Biochemist: The target is an anti-sigma factor antagonist from the Bacteroidota/Chlorobiota group, possibly just one domain of it, and the binder is a nanobody.

Target: MKFEIEQDDNVTVMTLKGSKLDTKIAAELKSQFILLSKAGESGHLILDLGSVNFADSSGLSALLLAHRLYRDADKKLILCNMTDRVNKLLEISQLTSVFTISNDKTSALEHIDATA

Starting nanobody: QVQLVESGGGSVQAGGSLRLSCAASGSTSSLRLMGWFRQAPGKEREGVAALNTRSGSTYYADSVKGRFTVSLDNAKNTVYLQMNSLKPEDTALYYCAAVPYVTTFALMAGFWEYWGQGTQVTVSA

How do the two fit together?

Structural biologist: All the structures and binding outcomes here are computer predictions, with nothing measured. Numbering each chain sequentially, the nanobody lays its CDR3 loop against a mostly helical patch. Its Y101 and F111 meet the target's L64 and L95, while T103, T104 and F105 gather around the target's S93. Binder E113 forms a salt bridge with target R71.

Biochemist: The first step is F105Y. The binder's F105 rests against the target's S57 and S93. What does adding a hydroxyl do?

Structural biologist: The prediction comes out about level, so the starting design remains the current lead. Tyrosine touches the same serines, suggesting that the ring does the work and the hydroxyl adds little.

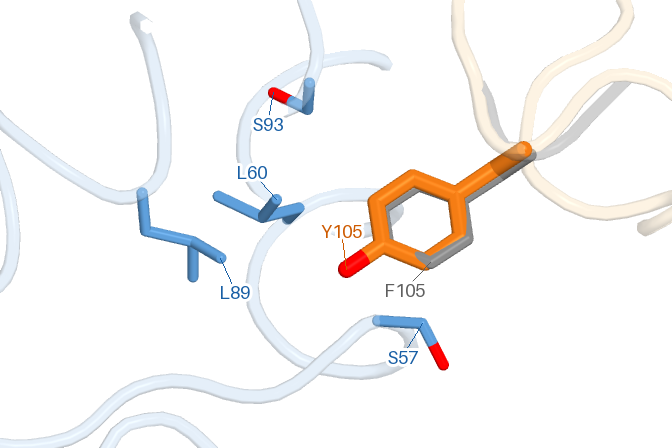
F105Y near target S57, L60, L89 and S93, with the old side chain gray, the new one orange and target residues blue. Here and below, any dashes link polar atoms that lie close in one sampled model; the discussion ignores those that don't recur across predictions.

Biochemist: And G110D? That glycine only grazes the target's S61.

Structural biologist: It comes out ahead in the prediction and becomes the current lead. The aspartate leans on S61 and forms a salt bridge with the target's K30. The gain probably comes from that charge pair, which glycine has no side chain to make.

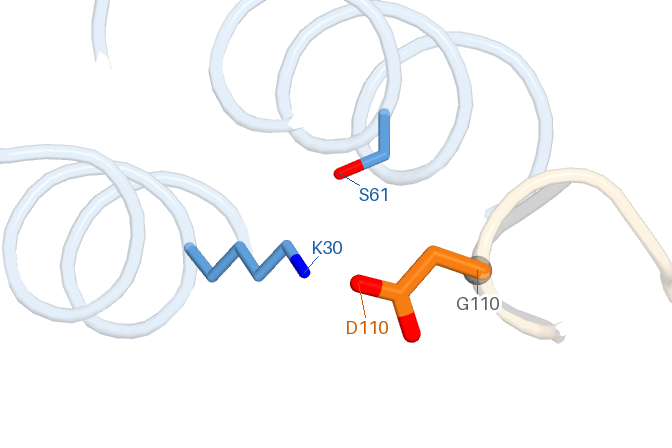
G110D with target K30 and S61.

Biochemist: Next is V102P, at a valine that lightly brushes the target's S93, Q94 and L95.

Structural biologist: That falls behind in the prediction, and the valine stays. Proline does settle against Q94, but it also restricts the backbone and removes an amide hydrogen, which may disturb the loop's shape.

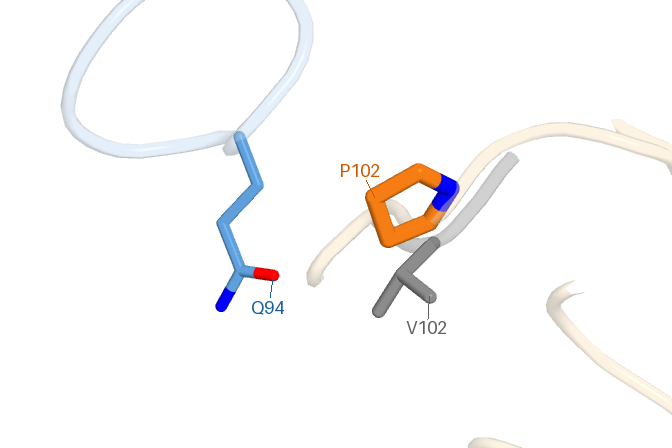
V102P beside target Q94.

Biochemist: What about Y101F/E113W? Y101 lies on the target's L64, L95 and V98, while E113 touches R68 and pairs with R71.

Structural biologist: The pair comes out behind the current lead. F101 keeps those hydrophobic contacts. W113 lies along the target's H67, R68 and R71, with a backbone hydrogen bond to R68, but the salt bridge is gone and binder D110 slips off S61. Losing the charge pair may be the cost, though I can't separate the substitutions.

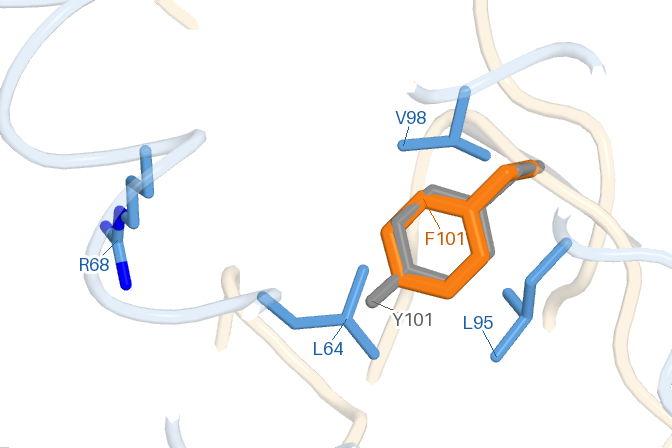
Y101F with target L64, R68, L95 and V98.

Biochemist: Then Y101E/F111Y changes the same tyrosine along with F111, which spans the target's S57, L60, S61, L64 and L95.

Structural biologist: This lands far behind in the prediction, with no reliable placement of the nanobody. Both substitutions bring polar groups to a leucine-rich surface, where shedding their water would be costly. Either could be responsible.

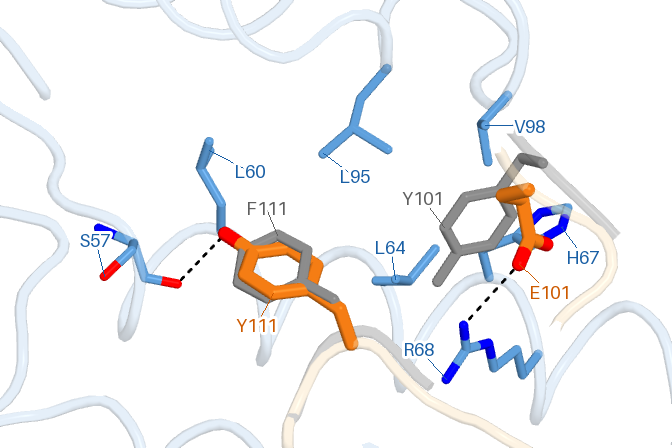
Y101E/F111Y with target S57, L60, L64, H67, R68, L95 and V98.

Biochemist: How does T103W fare? The threonine hydrogen-bonds to the backbone of target S93 and touches L95.

Structural biologist: It comes out far behind, and the modelled complex is too uncertain to read contacts from. My inference is that a small hydroxyl-bearing residue fits close to the target's backbone, where an indole has too little room.

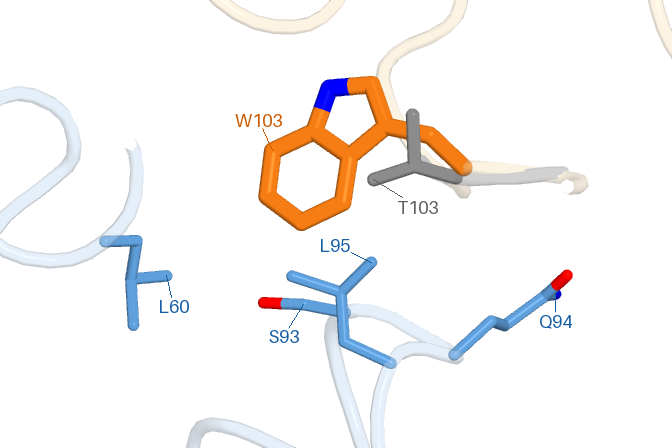
T103W with target L60, S93, Q94 and L95.

Biochemist: Now Y101D alone, putting a short acid where the ring meets the target's L64, L95 and V98.

Structural biologist: The prediction puts it far behind, without a trustworthy binding arrangement. With nothing else changed, this implicates position 101 itself. Aspartate probably leaves the hydrophobic patch uncovered while bringing a charge up to it.

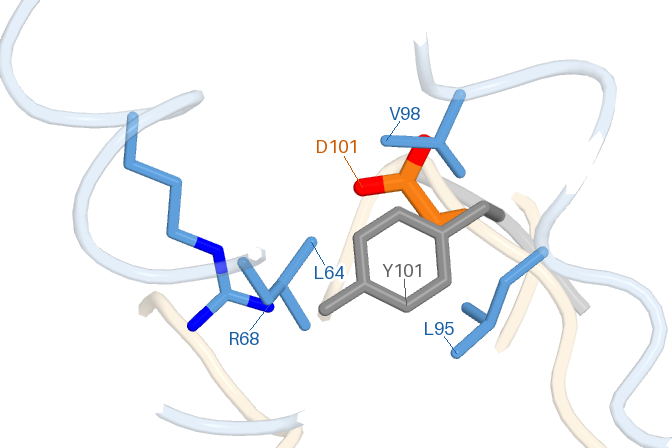
Y101D with target L64, R68, L95 and V98.

Biochemist: In the current lead, binder W112 makes only glancing contact with target R68. What happens with W112I?

Structural biologist: It comes out behind, so tryptophan stays. Isoleucine touches R68 just as faintly, and the contacts don't explain the difference. Branching next to the backbone might suit the loop poorly, but that is a guess.

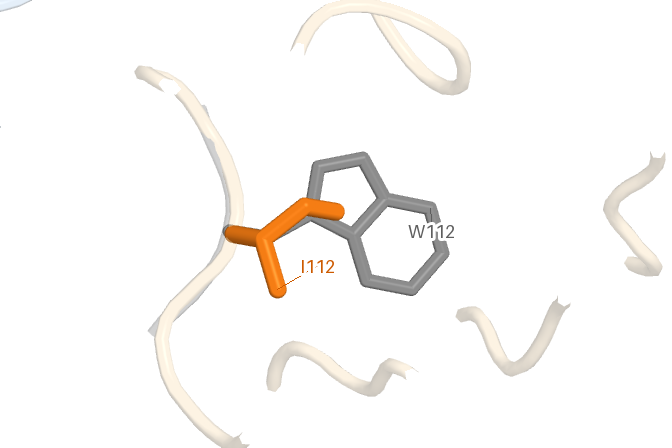
W112I, with no target residue close enough to be drawn.

Biochemist: F105Q swaps the ring beside the target's S57 and S93 for an amide. Does that suit the serines?

Structural biologist: It trails far behind in the prediction. Glutamine makes a hydrogen bond to S93 but loses the ring's packing. Since tyrosine is tolerated, a broad aromatic face seems to matter more here than a polar partner for serine.

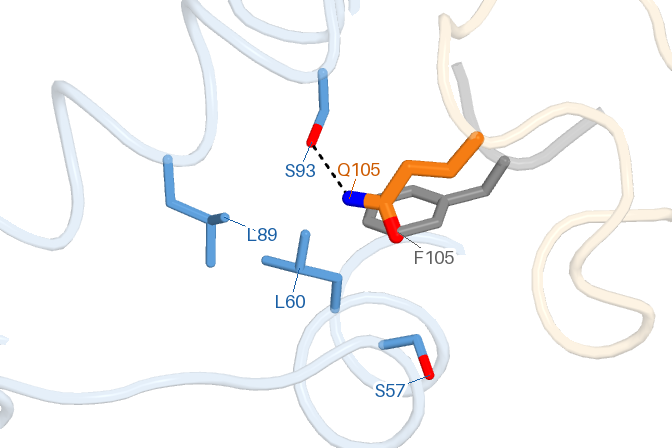
F105Q with target S57, L60, L89 and S93.

Biochemist: Take Y101F/T103F. The tyrosine covers the target's L64, L95 and V98, and the threonine bonds to the S93 backbone beside L95.

Structural biologist: Together they come out far behind. F101 holds its hydrophobic contacts and F103 still touches L95, but the threonine's hydrogen bond disappears. Binder T104 also loses Q94, and F105 loses both serines. Given T103W, I suspect bulk at 103 displaces this stretch, though Y101F could contribute.

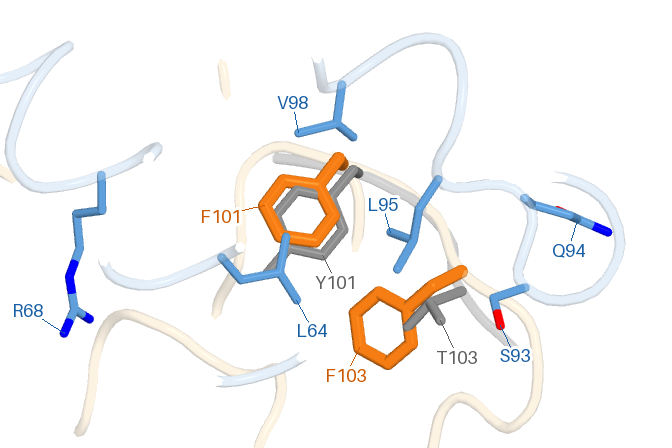
Y101F/T103F with target L64, R68, S93, Q94, L95 and V98.

Biochemist: What of V99A? That binder valine has no lasting contact with the target.

Structural biologist: This one comes out ahead in the prediction, giving a new current lead that carries V99A/G110D. Alanine makes no steady contact either, and D110 even loses its touch on S61, so the contacts offer no explanation. A smaller residue near the base of CDR3 may let the loop settle differently.

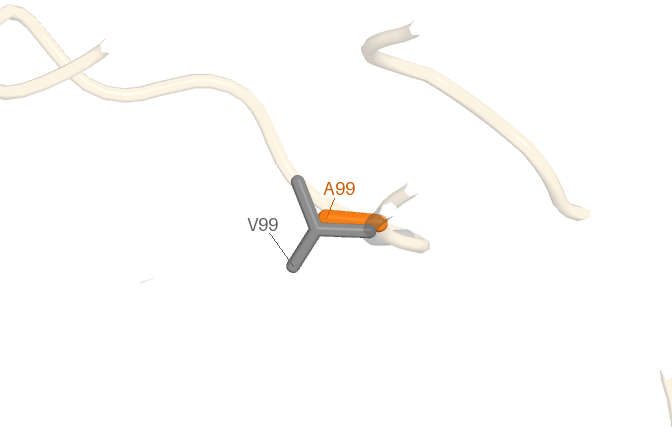
V99A, with no target residue near enough to be shown.

Biochemist: Next, T103E/T104Q. T103 still meets the target's S93 backbone and L95. T104 bonds backbone to backbone with S93, hydrogen-bonds to the I92 backbone, and rests against S93 and Q94.

Structural biologist: That ends up far behind, with no dependable model of the complex. Longer side chains probably can't reproduce the threonines' close fit, and glutamate would bring a negative charge near backbone carbonyls. How the loss divides between them is unknown.

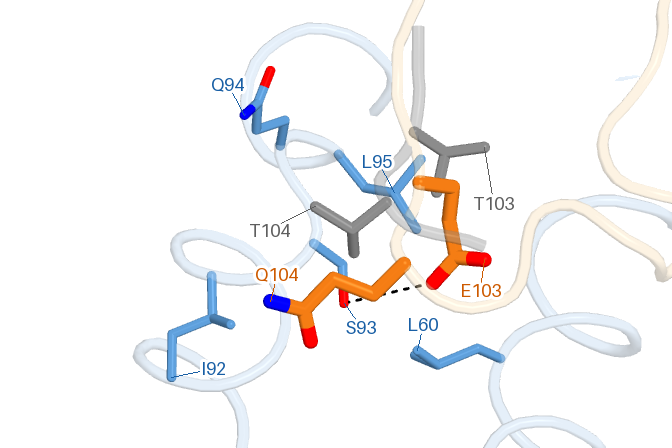
T103E/T104Q with target L60, I92, S93, Q94 and L95.

Biochemist: And F105P? In the current lead, that ring reaches the target's L60 and L89 as well as S57 and S93.

Structural biologist: Far behind in the prediction, and the nanobody finds no convincing position. Proline lacks the ring's reach, and it may also distort the backbone next to T104.

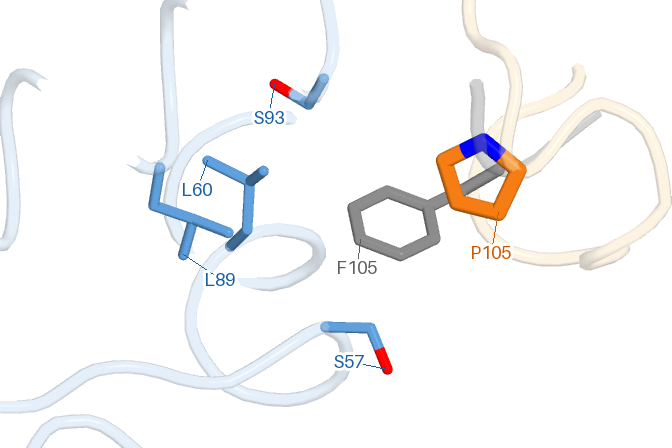
F105P laid onto the earlier design's pose, with target S57, L60, L89 and S93.

Biochemist: Y101V keeps that position hydrophobic but makes it smaller. Besides covering the target's L64, L95 and V98, the tyrosine now hydrogen-bonds to R68.

Structural biologist: It comes out behind, though less severely than aspartate does. Valine keeps L64 and V98 but loses L95 and the hydrogen bond. Elsewhere on the binder, D110 regains S61, and E113 pairs with R68 while nearing the like-charged target D72. T104 loses its bond to I92, and F105 loses L89. Valine seems to have suitable chemistry but too little reach.

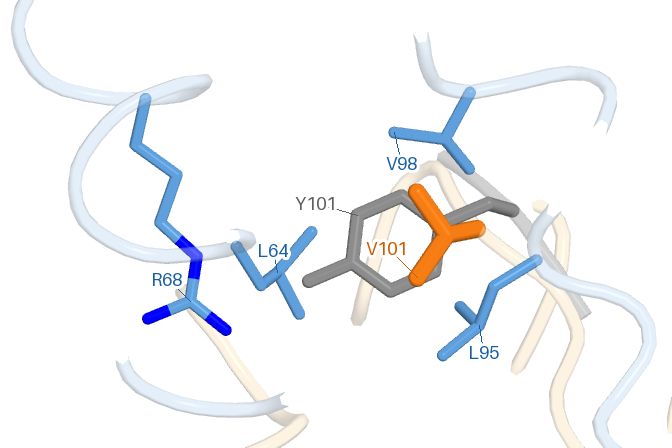
Y101V with target L64, R68, L95 and V98.

Biochemist: What about M108L/W112L? The methionine lies against target S57, and the tryptophan just skims R68.

Structural biologist: The prediction puts this pair ahead, and both substitutions join the current lead. L108 only brushes S57, while the backbone of L112 hydrogen-bonds to R68, as W112's does in the starting design. D110 regains S61 and F105 loses L89. The loop may sit more comfortably, but neither leucine can take the credit alone, especially as isoleucine at 112 falls behind.

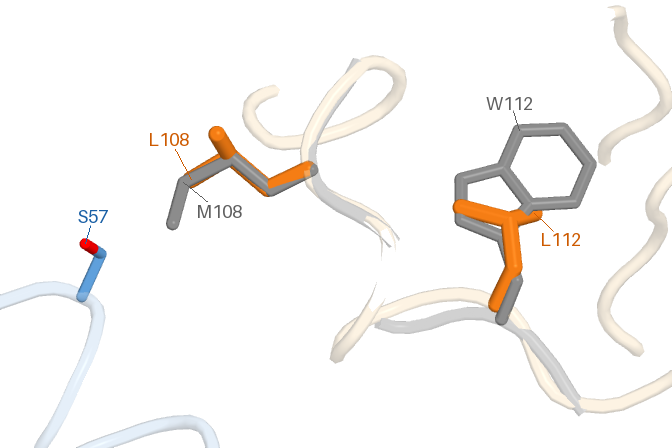
M108L/W112L with target S57.

Biochemist: Then P100W/F105S. The proline hardly reaches target R71, and the phenylalanine sits on S57 and S93.

Structural biologist: It drops far behind, leaving no credible bound arrangement. Losing the ring at 105 could be enough, judging from glutamine and proline there. Replacing P100 might also loosen or crowd the loop, but this step doesn't isolate that.

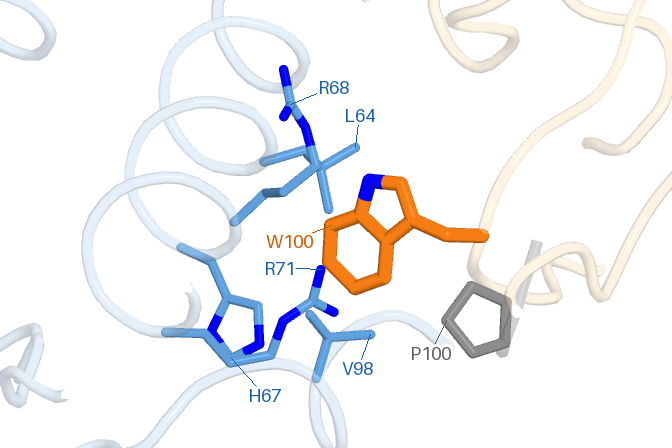
P100W with target L64, H67, R68, R71 and V98.

Biochemist: F111V shrinks the residue spanning the target's S57, L60, S61, L64 and L95. Where does that come out?

Structural biologist: Far behind in the prediction. Valine retains only L64. Being hydrophobic is apparently insufficient here, because it takes the ring's breadth to bridge the target's leucines and the neighboring serines.

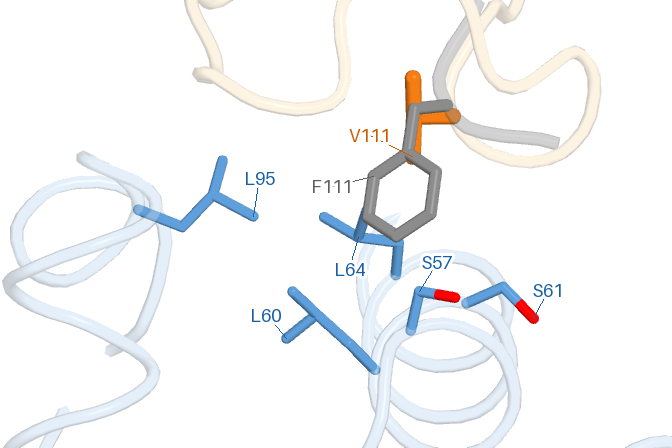
F111V with target S57, L60, S61, L64 and L95.

Biochemist: And Y101S? It keeps a hydroxyl, where tyrosine bonds to the target's R68 and covers L64, L95 and V98.

Structural biologist: Serine comes out far behind. It makes only faint contact with V98, and a new hydrogen bond from binder D110 to target S61 doesn't compensate. With the aspartate and valine results, that suggests position 101 chiefly supplies hydrophobic coverage.

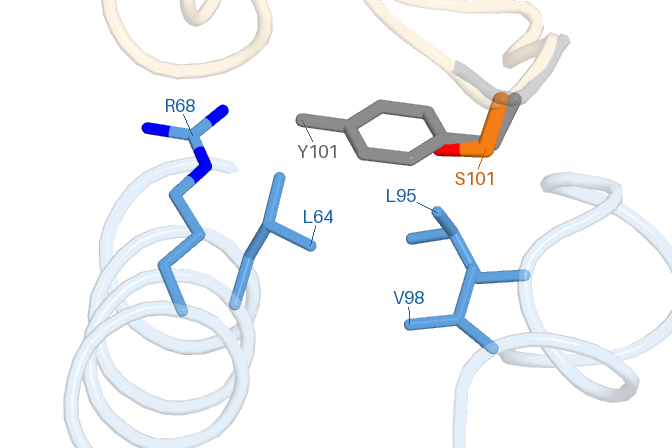
Y101S with target L64, R68, L95 and V98.

Biochemist: Which design is best overall?

Structural biologist: The one carrying V99A/M108L/G110D/W112L. It comes out far ahead of the start in the prediction, with a confidently modelled interface.

Final nanobody: QVQLVESGGGSVQAGGSLRLSCAASGSTSSLRLMGWFRQAPGKEREGVAALNTRSGSTYYADSVKGRFTVSLDNAKNTVYLQMNSLKPEDTALYYCAAAPYVTTFALLADFLEYWGQGTQVTVSA

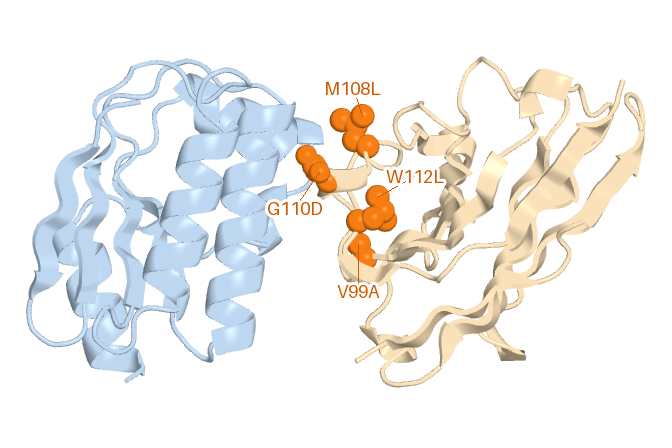
The whole final complex, with the target pale blue, the binder pale orange and side chains that differ from the start as orange spheres.

Biochemist: So what does this target want from a binder?

Structural biologist: The predictions favor aromatic rings at binder positions 101 and 111, covering the hydrophobic patch around the target's L64 and L95. They favor another at 105, against S57 and S93, where phenylalanine and tyrosine do about equally well. Between 101 and 105, they favor keeping the threonines at 103 and 104, which hydrogen-bond to the S93 backbone.

Around that core, the preferred design has acids facing the target's basic residues: D110 for K30 and E113 for R71, though the latter's contribution isn't isolated. Alanine at 99 and the leucines at 108 and 112, taken together, also help in the prediction, perhaps through loop shape.

The predictions argue against small or charged residues at 101, shrinking 111, giving up the ring at 105, bulk at 103, proline at 102 and isoleucine at 112.